The starting design is a 63-residue minibinder that lays two helices against its target, an HTH marR-type domain-containing protein from Actinomycetes.

Target sequence: MDLERRRTEQRPGYLVKRVQQMLRHASDEELRQSGLSISQYTVLRAVADHPGVSSAELARLCFVTRQSLQDVLSGLRTHELVVVAEQPTGGRARPVRLTPAGEHRLELADKVVDTVERRMLAGLSPDDRGRLTMLLTRCAENLTHPH

Starting binder: PTPAQRERQRTFEEQEREYLELVRRAEAQGGGTPADQRRLHHMYNFLFLFSFSKQDDDDADDQ

A model of the two together, with the target as the first chain:
């Protein structure tokens, strides 16, 4: 162990990035155990929350390209988790809806995902959790205010 | 940032504002109904746990 590595591992900016990366990794692992990728979960959630949404608007809501969305929808459709209307209403957009199987799969996945933040906070006292929230809030405020 | 990245950031900020407004309304109603709480929980997971993982996939389509 050298001093340069130890100093990097103690820098708050590095730790924020590292925690974000680990949250993503843990979420992906938990979702894969439930049979979904992160991308599939994200799309299912957006469809559930916006019934009848067009695929173009869905790509915007999910922060992905239309091509990436089409790839994900193709897999979801093949597993009968969603239905995409074959002919667009109004000529431009094809509505997307969940099947009952898609709704059920999403509910199971939500329970799995719920454990991720709890795992991150495991072993922290209520006081430590409060201090963490306060400190991160201050850091974010510092970056949003002009100097 | 690319035009596509700016548009996605605006969309995220818009959804974040909607989420925080719904939180405020639920608090004014004593936390809201169990259905309200489930909806807010789903929006939290979507917006704040997973949104960061999606942005990396979009860098290749910034044209």
């Amino acid at each position: 162990m050298d001093l340069e590595r130890r100093r990097t591992e103690q820098r708050p900016g590095y730790l924020v990035k590292r925690v974000q990366q680990m949250l993503r990794h843990a979420s992906d692992e938990e979702l894969r155990q439930s049979g979904l990728s992160i991308s599939q979960y994200t799309v299912l959630r957006a469809v559930a929350d916006h019934p009848g949404v067009s695929s173009a608007e869905l790509a915007r809501l999910c922060f992905v390209t239309r091509q990436s969305l089409q790839d994900v929808l193709s897999g979801l459709r093949t597993h009968e988790l969603v239905v995409v209307a074959e002919q667009p209403t109004g000529g431009r957009a094809r509505p997307v809806r969940l099947t009952p199987a898609g709704e059920h799969r999403l509910e199971l996945a939500d329970k799995v995902v719920d454990t991720v933040e709890r795992r991150m906070l495991a072993g922290l006292s209520p006081d430590d959790r409060g201090r963490l929230t306060m400190l991160l809030t201050r850091c974010a405020e510092n970056l949003t205010h002009p100097h | 940032p690319t035009p596509a990245q700016r548009e996605r950031q605006r969309t995220f900020e818009e959804q974040e504002r909607e989420y925080l407004e719904l939180v405020r309304r639920a608090e004014a109603q004593g936390g809201g109904t169990p259905a309200d709480q489930r909806r807010l929980h789903h929006m939290y997971n979507f917006l704040f746990l997973f949104s960061f993982s999606k942005q990396d996939d979009d860098d290749a389509d910034d044209q």

The binder's first helix meets target Arg60 and Phe63. Its second helix supplies most of the interface, covering nonpolar target residues such as Tyr41 and Val113 and hydrogen bonding to Arg45, Asp114 and Glu117. All structures and effects described here are a structural model's predictions, plausible but untested by experiment.

Each variant makes replacements in the baseline, the best binder so far.

## Position 12

Problem: In the first helix, binder Phe12 rests against target Phe63. Does changing phenylalanine 12 to serine compromise binding?

Solution: Yes, predicted binding suffers, and the baseline stays. The variant has no reliable pose, but a small polar serine probably cannot cover the target's ring as phenylalanine does.

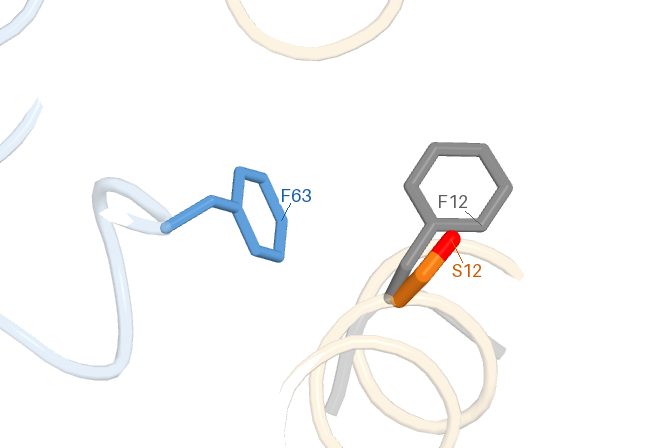
Phenylalanine 12 (gray) to serine (orange), overlaid on the earlier pose beside target Phe63 (blue). Dashes in these pictures mark polar contacts in a single prediction; only those that persist from model to model count as bonds in the text.

## Position 53

Problem: In the second helix, binder Ser53 lies against target Arg24. Is the serine 53 to valine variant expected to keep, gain or lose binding?

Solution: It is likely to keep it, and the baseline stands. Valine meets target Ile38, while binder Glu7 and Thr11 lose their polar links to target Arg60. The gain and losses may cancel.

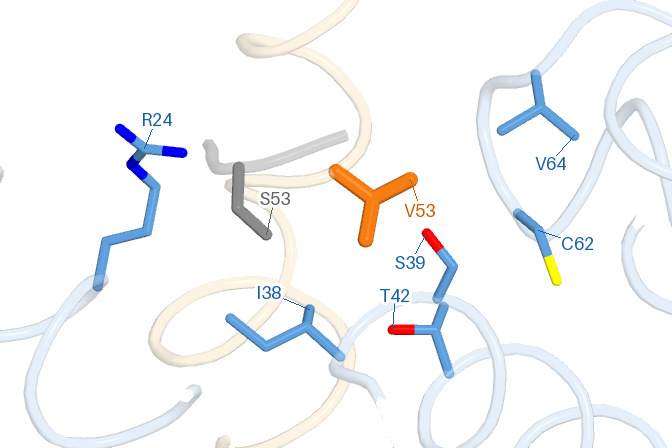
Serine 53 to valine, with target Arg24, Ile38 and nearby residues.

## Position 49

Problem: Binder Leu49, in the second helix, only grazes target Val113 and Glu117. What verdict describes the predicted effect on binding of leucine 49 to methionine?

Solution: Improvement, and this becomes the baseline. Methionine settles against target Ser27, Tyr41 and Val113, probably because its flexible, unbranched chain reaches where leucine cannot. Binder Phe52 also gains contact with target Ser27 and Ile38, though the Glu7 and Thr11 links from the binder to target Arg60 drop away.

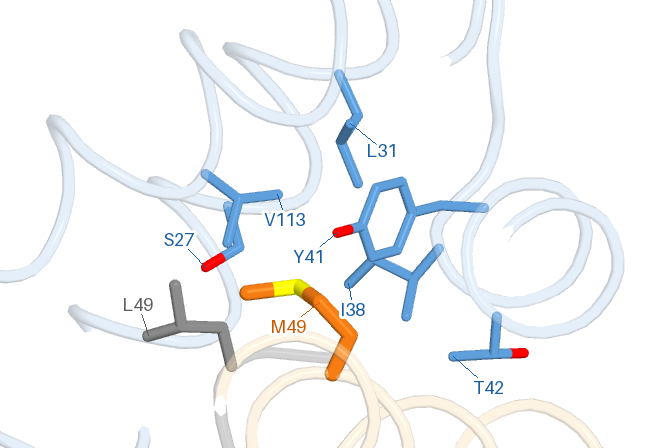
Leucine 49 to methionine, overlaid in the new pose, with target Ser27, Tyr41 and Val113.

## Position 53 revisited

Problem: Binder Ser53 now just brushes target Ile38, Ser39 and Thr42. Is serine 53 to proline likely to make the binder stickier?

Solution: No, likely far less sticky, so the baseline stays. No dependable pose emerges. Proline lacks the backbone hydrogen that helical bonding needs, and probably disrupts the second helix.

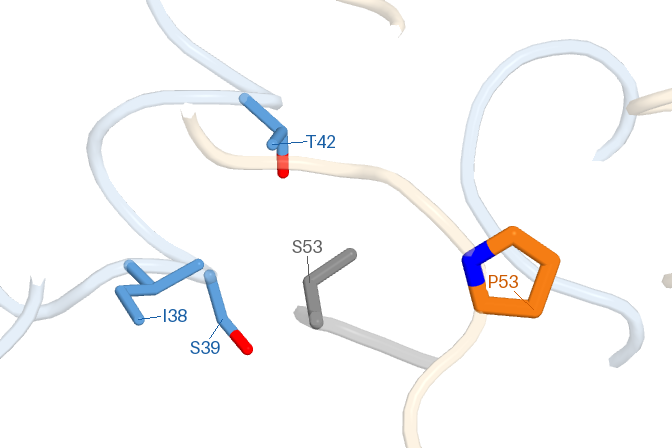
Serine 53 to proline, overlaid on the earlier pose, with target Ile38, Ser39 and Thr42.

## Position 46

Problem: Binder Phe46, in the second helix, nestles among target Thr42, Arg45, Ala46 and Cys62. Is phenylalanine 46 to tyrosine an upgrade for binding?

Solution: No, it is a large predicted downgrade and is dropped. Tyrosine loses target Ala46 and Cys62 and hydrogen bonds to the backbone of target Leu61, while binder Gln15 loses its own bond there. The site seems to have little room for an added hydroxyl.

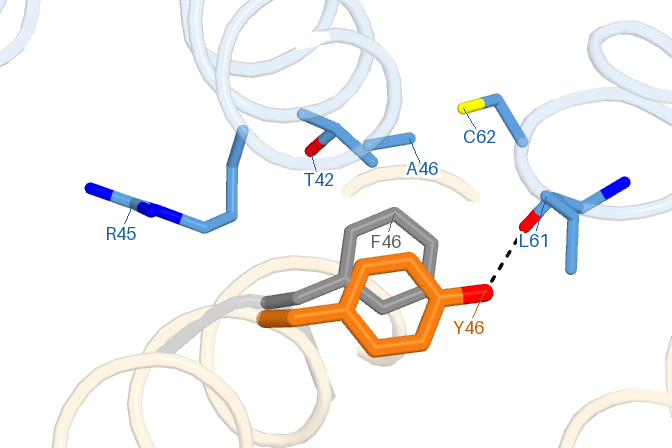
Phenylalanine 46 to tyrosine, with target Thr42, Arg45, Ala46, Leu61 and Cys62.

## Positions 50 and 53

Problem: In the second helix, binder Phe50 now leans on target Cys62, while binder Ser53 skims target Ile38, Ser39 and Thr42. Will the target be bound less tightly after phenylalanine 50 to alanine and serine 53 to valine?

Solution: No, far more tightly by prediction, and both replacements join the baseline. Binder Ala50, Val53 and Lys54 all gather against target Phe63. Removing a bulky ring may let the helix approach that target loop. Valine alone is neutral in the starting design, but alanine is never tried alone, so the credit belongs to the pair.

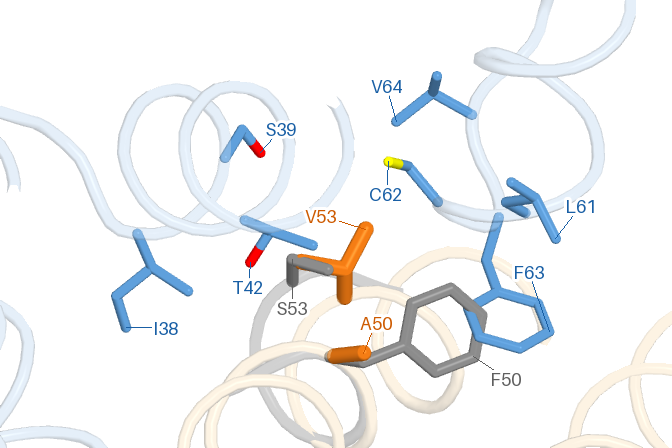
Phenylalanine 50 to alanine and serine 53 to valine, with target Ile38, Cys62, Phe63 and neighbours.

## Position 52

Problem: Binder Phe52, in the second helix, sits against target Gln20, Leu23, Arg24 and Ile38. Does phenylalanine 52 to tyrosine compromise binding?

Solution: Yes, predicted binding falls sharply, and phenylalanine stays. The pose shifts, tyrosine keeps only target Arg24, and binder Phe48 and Met49 lose some of their packing. The hydroxyl probably fits poorly on this partly nonpolar patch.

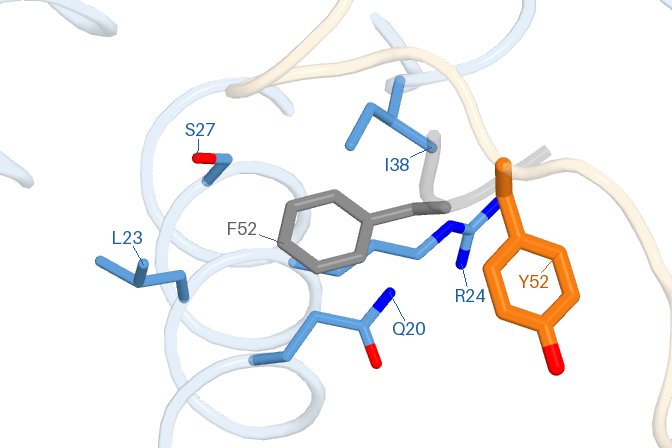
Phenylalanine 52 to tyrosine, with target Gln20, Leu23, Arg24, Ser27 and Ile38.

## Positions 44 and 54

Problem: Along the second helix, binder Tyr44 touches and hydrogen bonds to target Glu117, and binder Lys54 lies against target Phe63. With tyrosine 44 to histidine and lysine 54 to phenylalanine, should we expect binding to be kept, gained or lost?

Solution: It is likely kept, and the baseline is unchanged. Histidine preserves the hydrogen bond and phenylalanine still meets target Phe63, so each seems to cover its predecessor's main role.

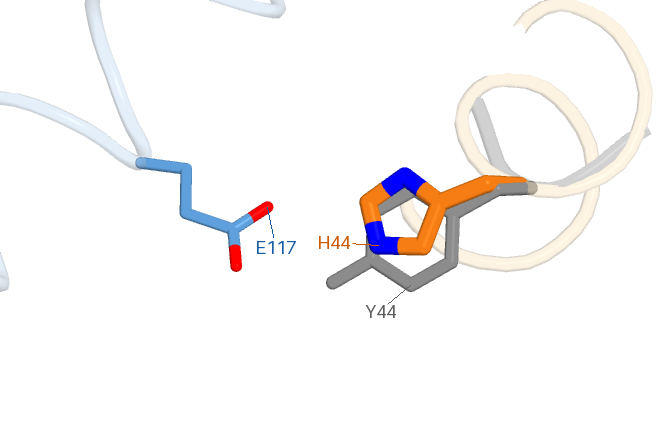
Tyrosine 44 to histidine, with target Glu117.

## Positions 12 and 46

Problem: Binder Phe12 touches target Phe63, and binder Phe46 contacts target Thr42, Arg45, Ala46 and Cys62. What is predicted for binding after phenylalanine 12 to leucine and phenylalanine 46 to glutamate?

Solution: Decline. It is steep, and neither is kept. Leucine still reaches target Phe63. Glutamate hydrogen bonds to target His50 but sits near the likewise negative target Asp49. Repulsion is a plausible cause, although the two replacements cannot be separated.

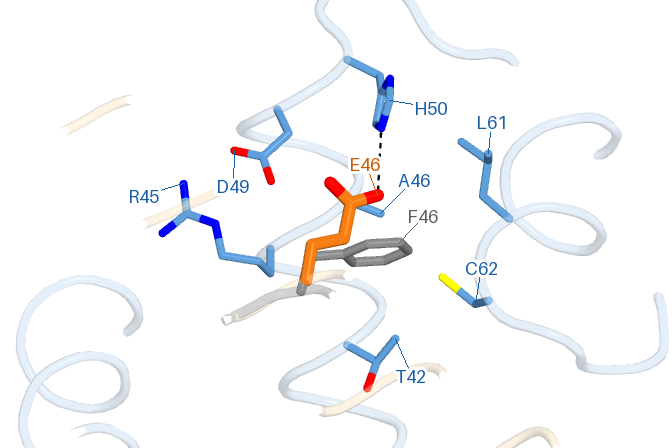
Phenylalanine 46 to glutamate, with target Arg45, Ala46, Asp49 and His50.

## Position 56

Problem: Binder Asp56, late in the second helix, forms a salt bridge with target Arg24. Is aspartate 56 to glutamate likely to make the binder stickier?

Solution: No, binding is likely unchanged, and aspartate stays. The salt bridge survives, suggesting that either acid can span the gap.

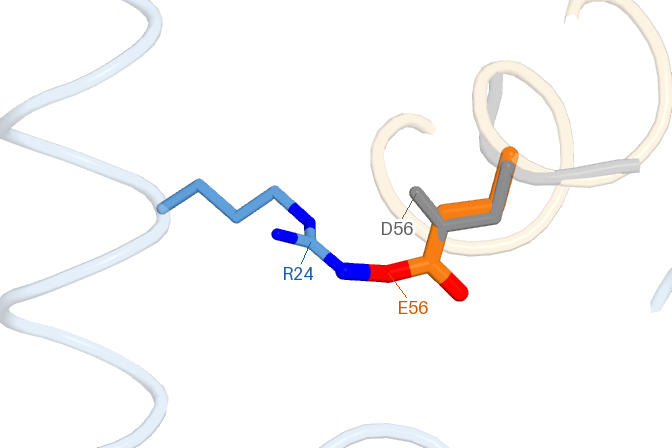
Aspartate 56 to glutamate, with target Arg24.

## Position 57

Problem: Next along the helix, binder Asp57 makes only glancing contact with target Phe63 and Val64. Is aspartate 57 to alanine an upgrade over the baseline?

Solution: Yes, it is a predicted upgrade and is carried forward. Alanine itself hardly reaches target Phe63, though binder Thr11 regains its hydrogen bond to target Arg60. Local contacts explain little. Removing a charge from an acidic stretch may steady the helix.

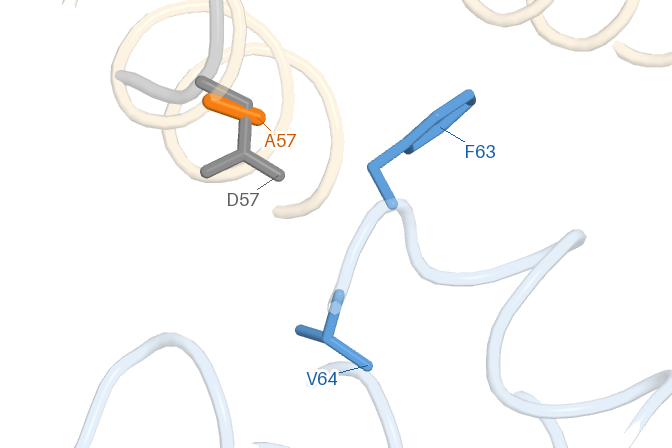
Aspartate 57 to alanine, with target Phe63 and Val64.

## Positions 10 and 43

Problem: Binder Arg10, in the first helix, and Met43, in the second, have no lasting target contact. Will the target be held less tightly after arginine 10 to glutamate and methionine 43 to arginine?

Solution: No, about equally tightly in the model, so the baseline stands. The glutamate stays clear of the target, while the new arginine forms a salt bridge with target Asp49. Competition from water may limit that bridge's value.

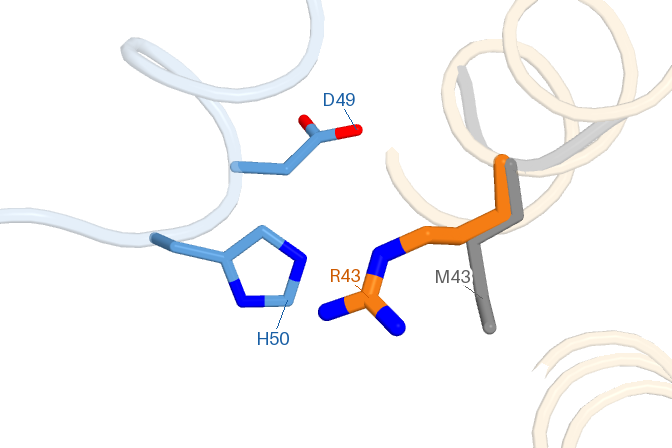
Methionine 43 to arginine, with target Asp49 and His50.

## Positions 48 and 50

Problem: In the second helix, binder Phe48 rests on target Leu23 and Val116, and binder Ala50 on target Phe63. Do phenylalanine 48 to tryptophan and alanine 50 to methionine compromise binding?

Solution: Yes, computed binding weakens, and both are dropped. Tryptophan adds target Val113, Glu117 and a hydrogen bond to Ser27, and methionine adds target Thr42 and Cys62. However, binder Val53 leaves target Phe63, and binder Gln15 loses its bond to target Leu61. Bulk at either position may displace useful contacts.

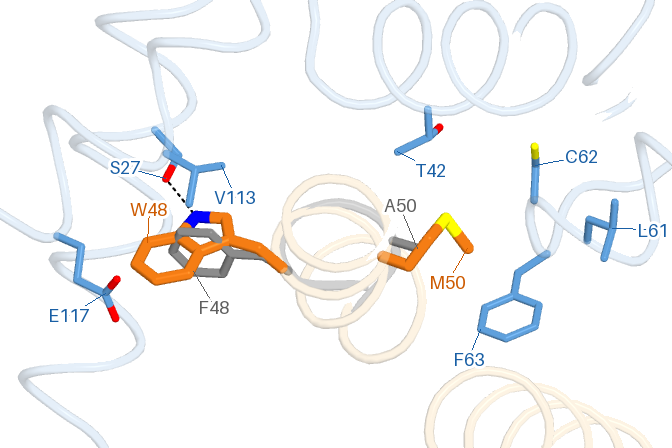
Phenylalanine 48 to tryptophan and alanine 50 to methionine, with target Ser27, Thr42, Phe63 and Val113.

## Position 46 revisited

Problem: Binder Phe46 now contacts target Thr42, Arg45 and Ala46. Is the phenylalanine 46 to isoleucine variant expected to keep, gain or lose binding?

Solution: It is likely to lose binding, so phenylalanine remains. Isoleucine touches the same residues, which leaves the loss unexplained by contacts. A flat ring may fill the site better than a branched chain.

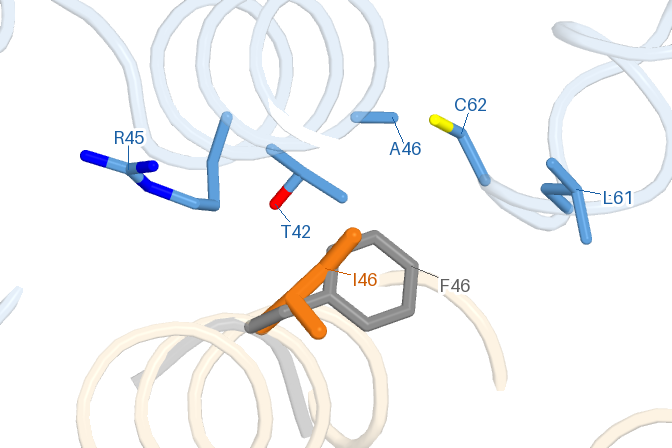
Phenylalanine 46 to isoleucine, with target Thr42, Arg45 and Ala46.

## Positions 48 and 57

Problem: Binder Phe48 covers target Leu23 and Val116, while binder Ala57 grazes target Phe63. Which word sums up the predicted binding effect of phenylalanine 48 to glutamate with alanine 57 to methionine?

Solution: None, and the baseline holds. Glutamate gives up the ring's packing and approaches the negative target Glu117, while methionine only brushes target Phe63 and Thr65. The contacts do not explain this tolerance.

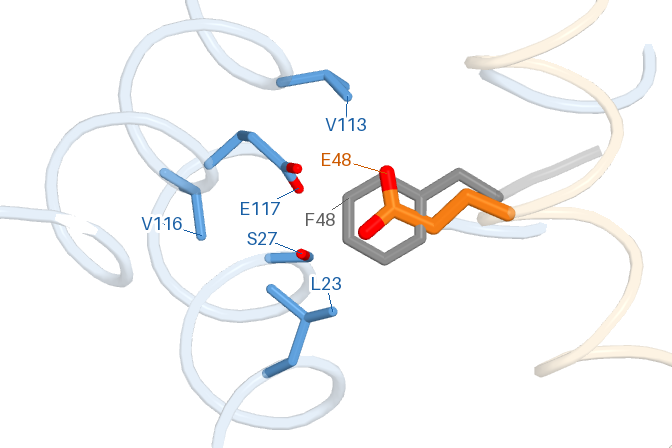
Phenylalanine 48 to glutamate, with target Leu23, Val116 and Glu117.

## Positions 10 and 48

Problem: Binder Arg10 has no steady target partner, and binder Phe48 meets target Leu23 and Val116. Are arginine 10 to lysine and phenylalanine 48 to leucine likely to make the binder stickier?

Solution: No, binding is likely unchanged, and neither is adopted. Lysine also finds no partner, and leucine keeps target Leu23, suggesting that position 48 does not need a ring.

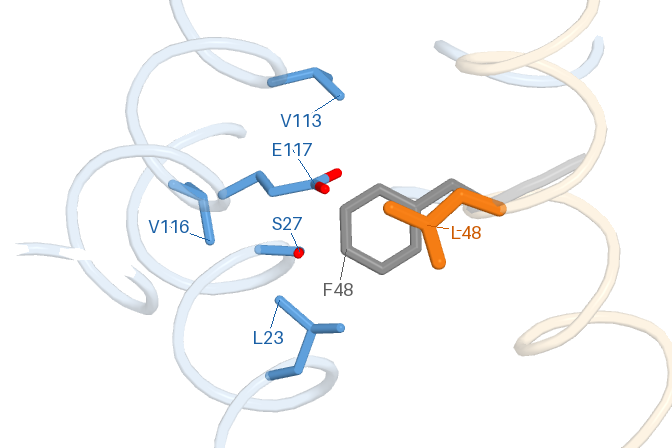
Phenylalanine 48 to leucine, with target Leu23, Val116 and neighbours.

## What the predictions favor

The best design combines leucine 49 to methionine, phenylalanine 50 to alanine, serine 53 to valine and aspartate 57 to alanine. It is predicted to bind far better than the start, with a confidently modelled interface.

Final binder: PTPAQRERQRTFEEQEREYLELVRRAEAQGGGTPADQRRLHHMYNFLFMASFVKQDADDADDQ

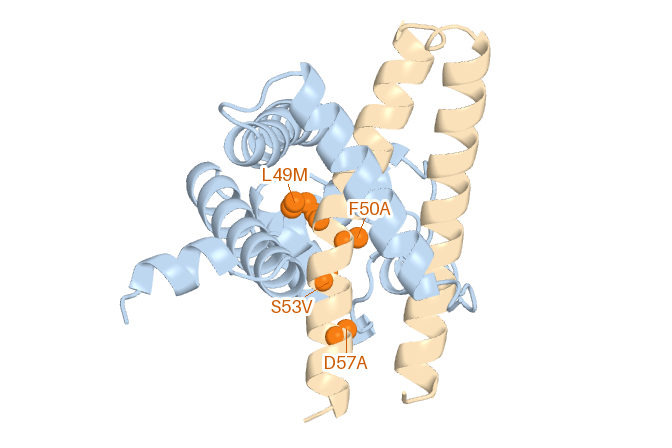
The final complex, with the target pale blue, the binder pale orange and the replaced side chains as orange spheres.

The predictions favor a closely fitted nonpolar face on the binder's second helix. That means phenylalanine at 46 against target Thr42, Arg45 and Ala46, methionine at 49 reaching target Tyr41 and Val113, and phenylalanine at 52 against target Leu23, Arg24 and Ile38. Binder Ala50 and Val53, favored as a compact pair, join binder Phe12 around target Phe63.

At the edges, either acid at binder position 56 pairs with target Arg24, alanine is preferred to aspartate at 57, and positions 10, 43, 44, 48 and 54 accept some change in the combinations tried.

The predictions argue against tyrosine at binder position 46 or 52, isoleucine at 46, serine at 12 and proline at 53. On the less direct evidence of paired replacements, they also discourage an acid at 46, near target Asp49, and enlarging positions 48 and 50 together.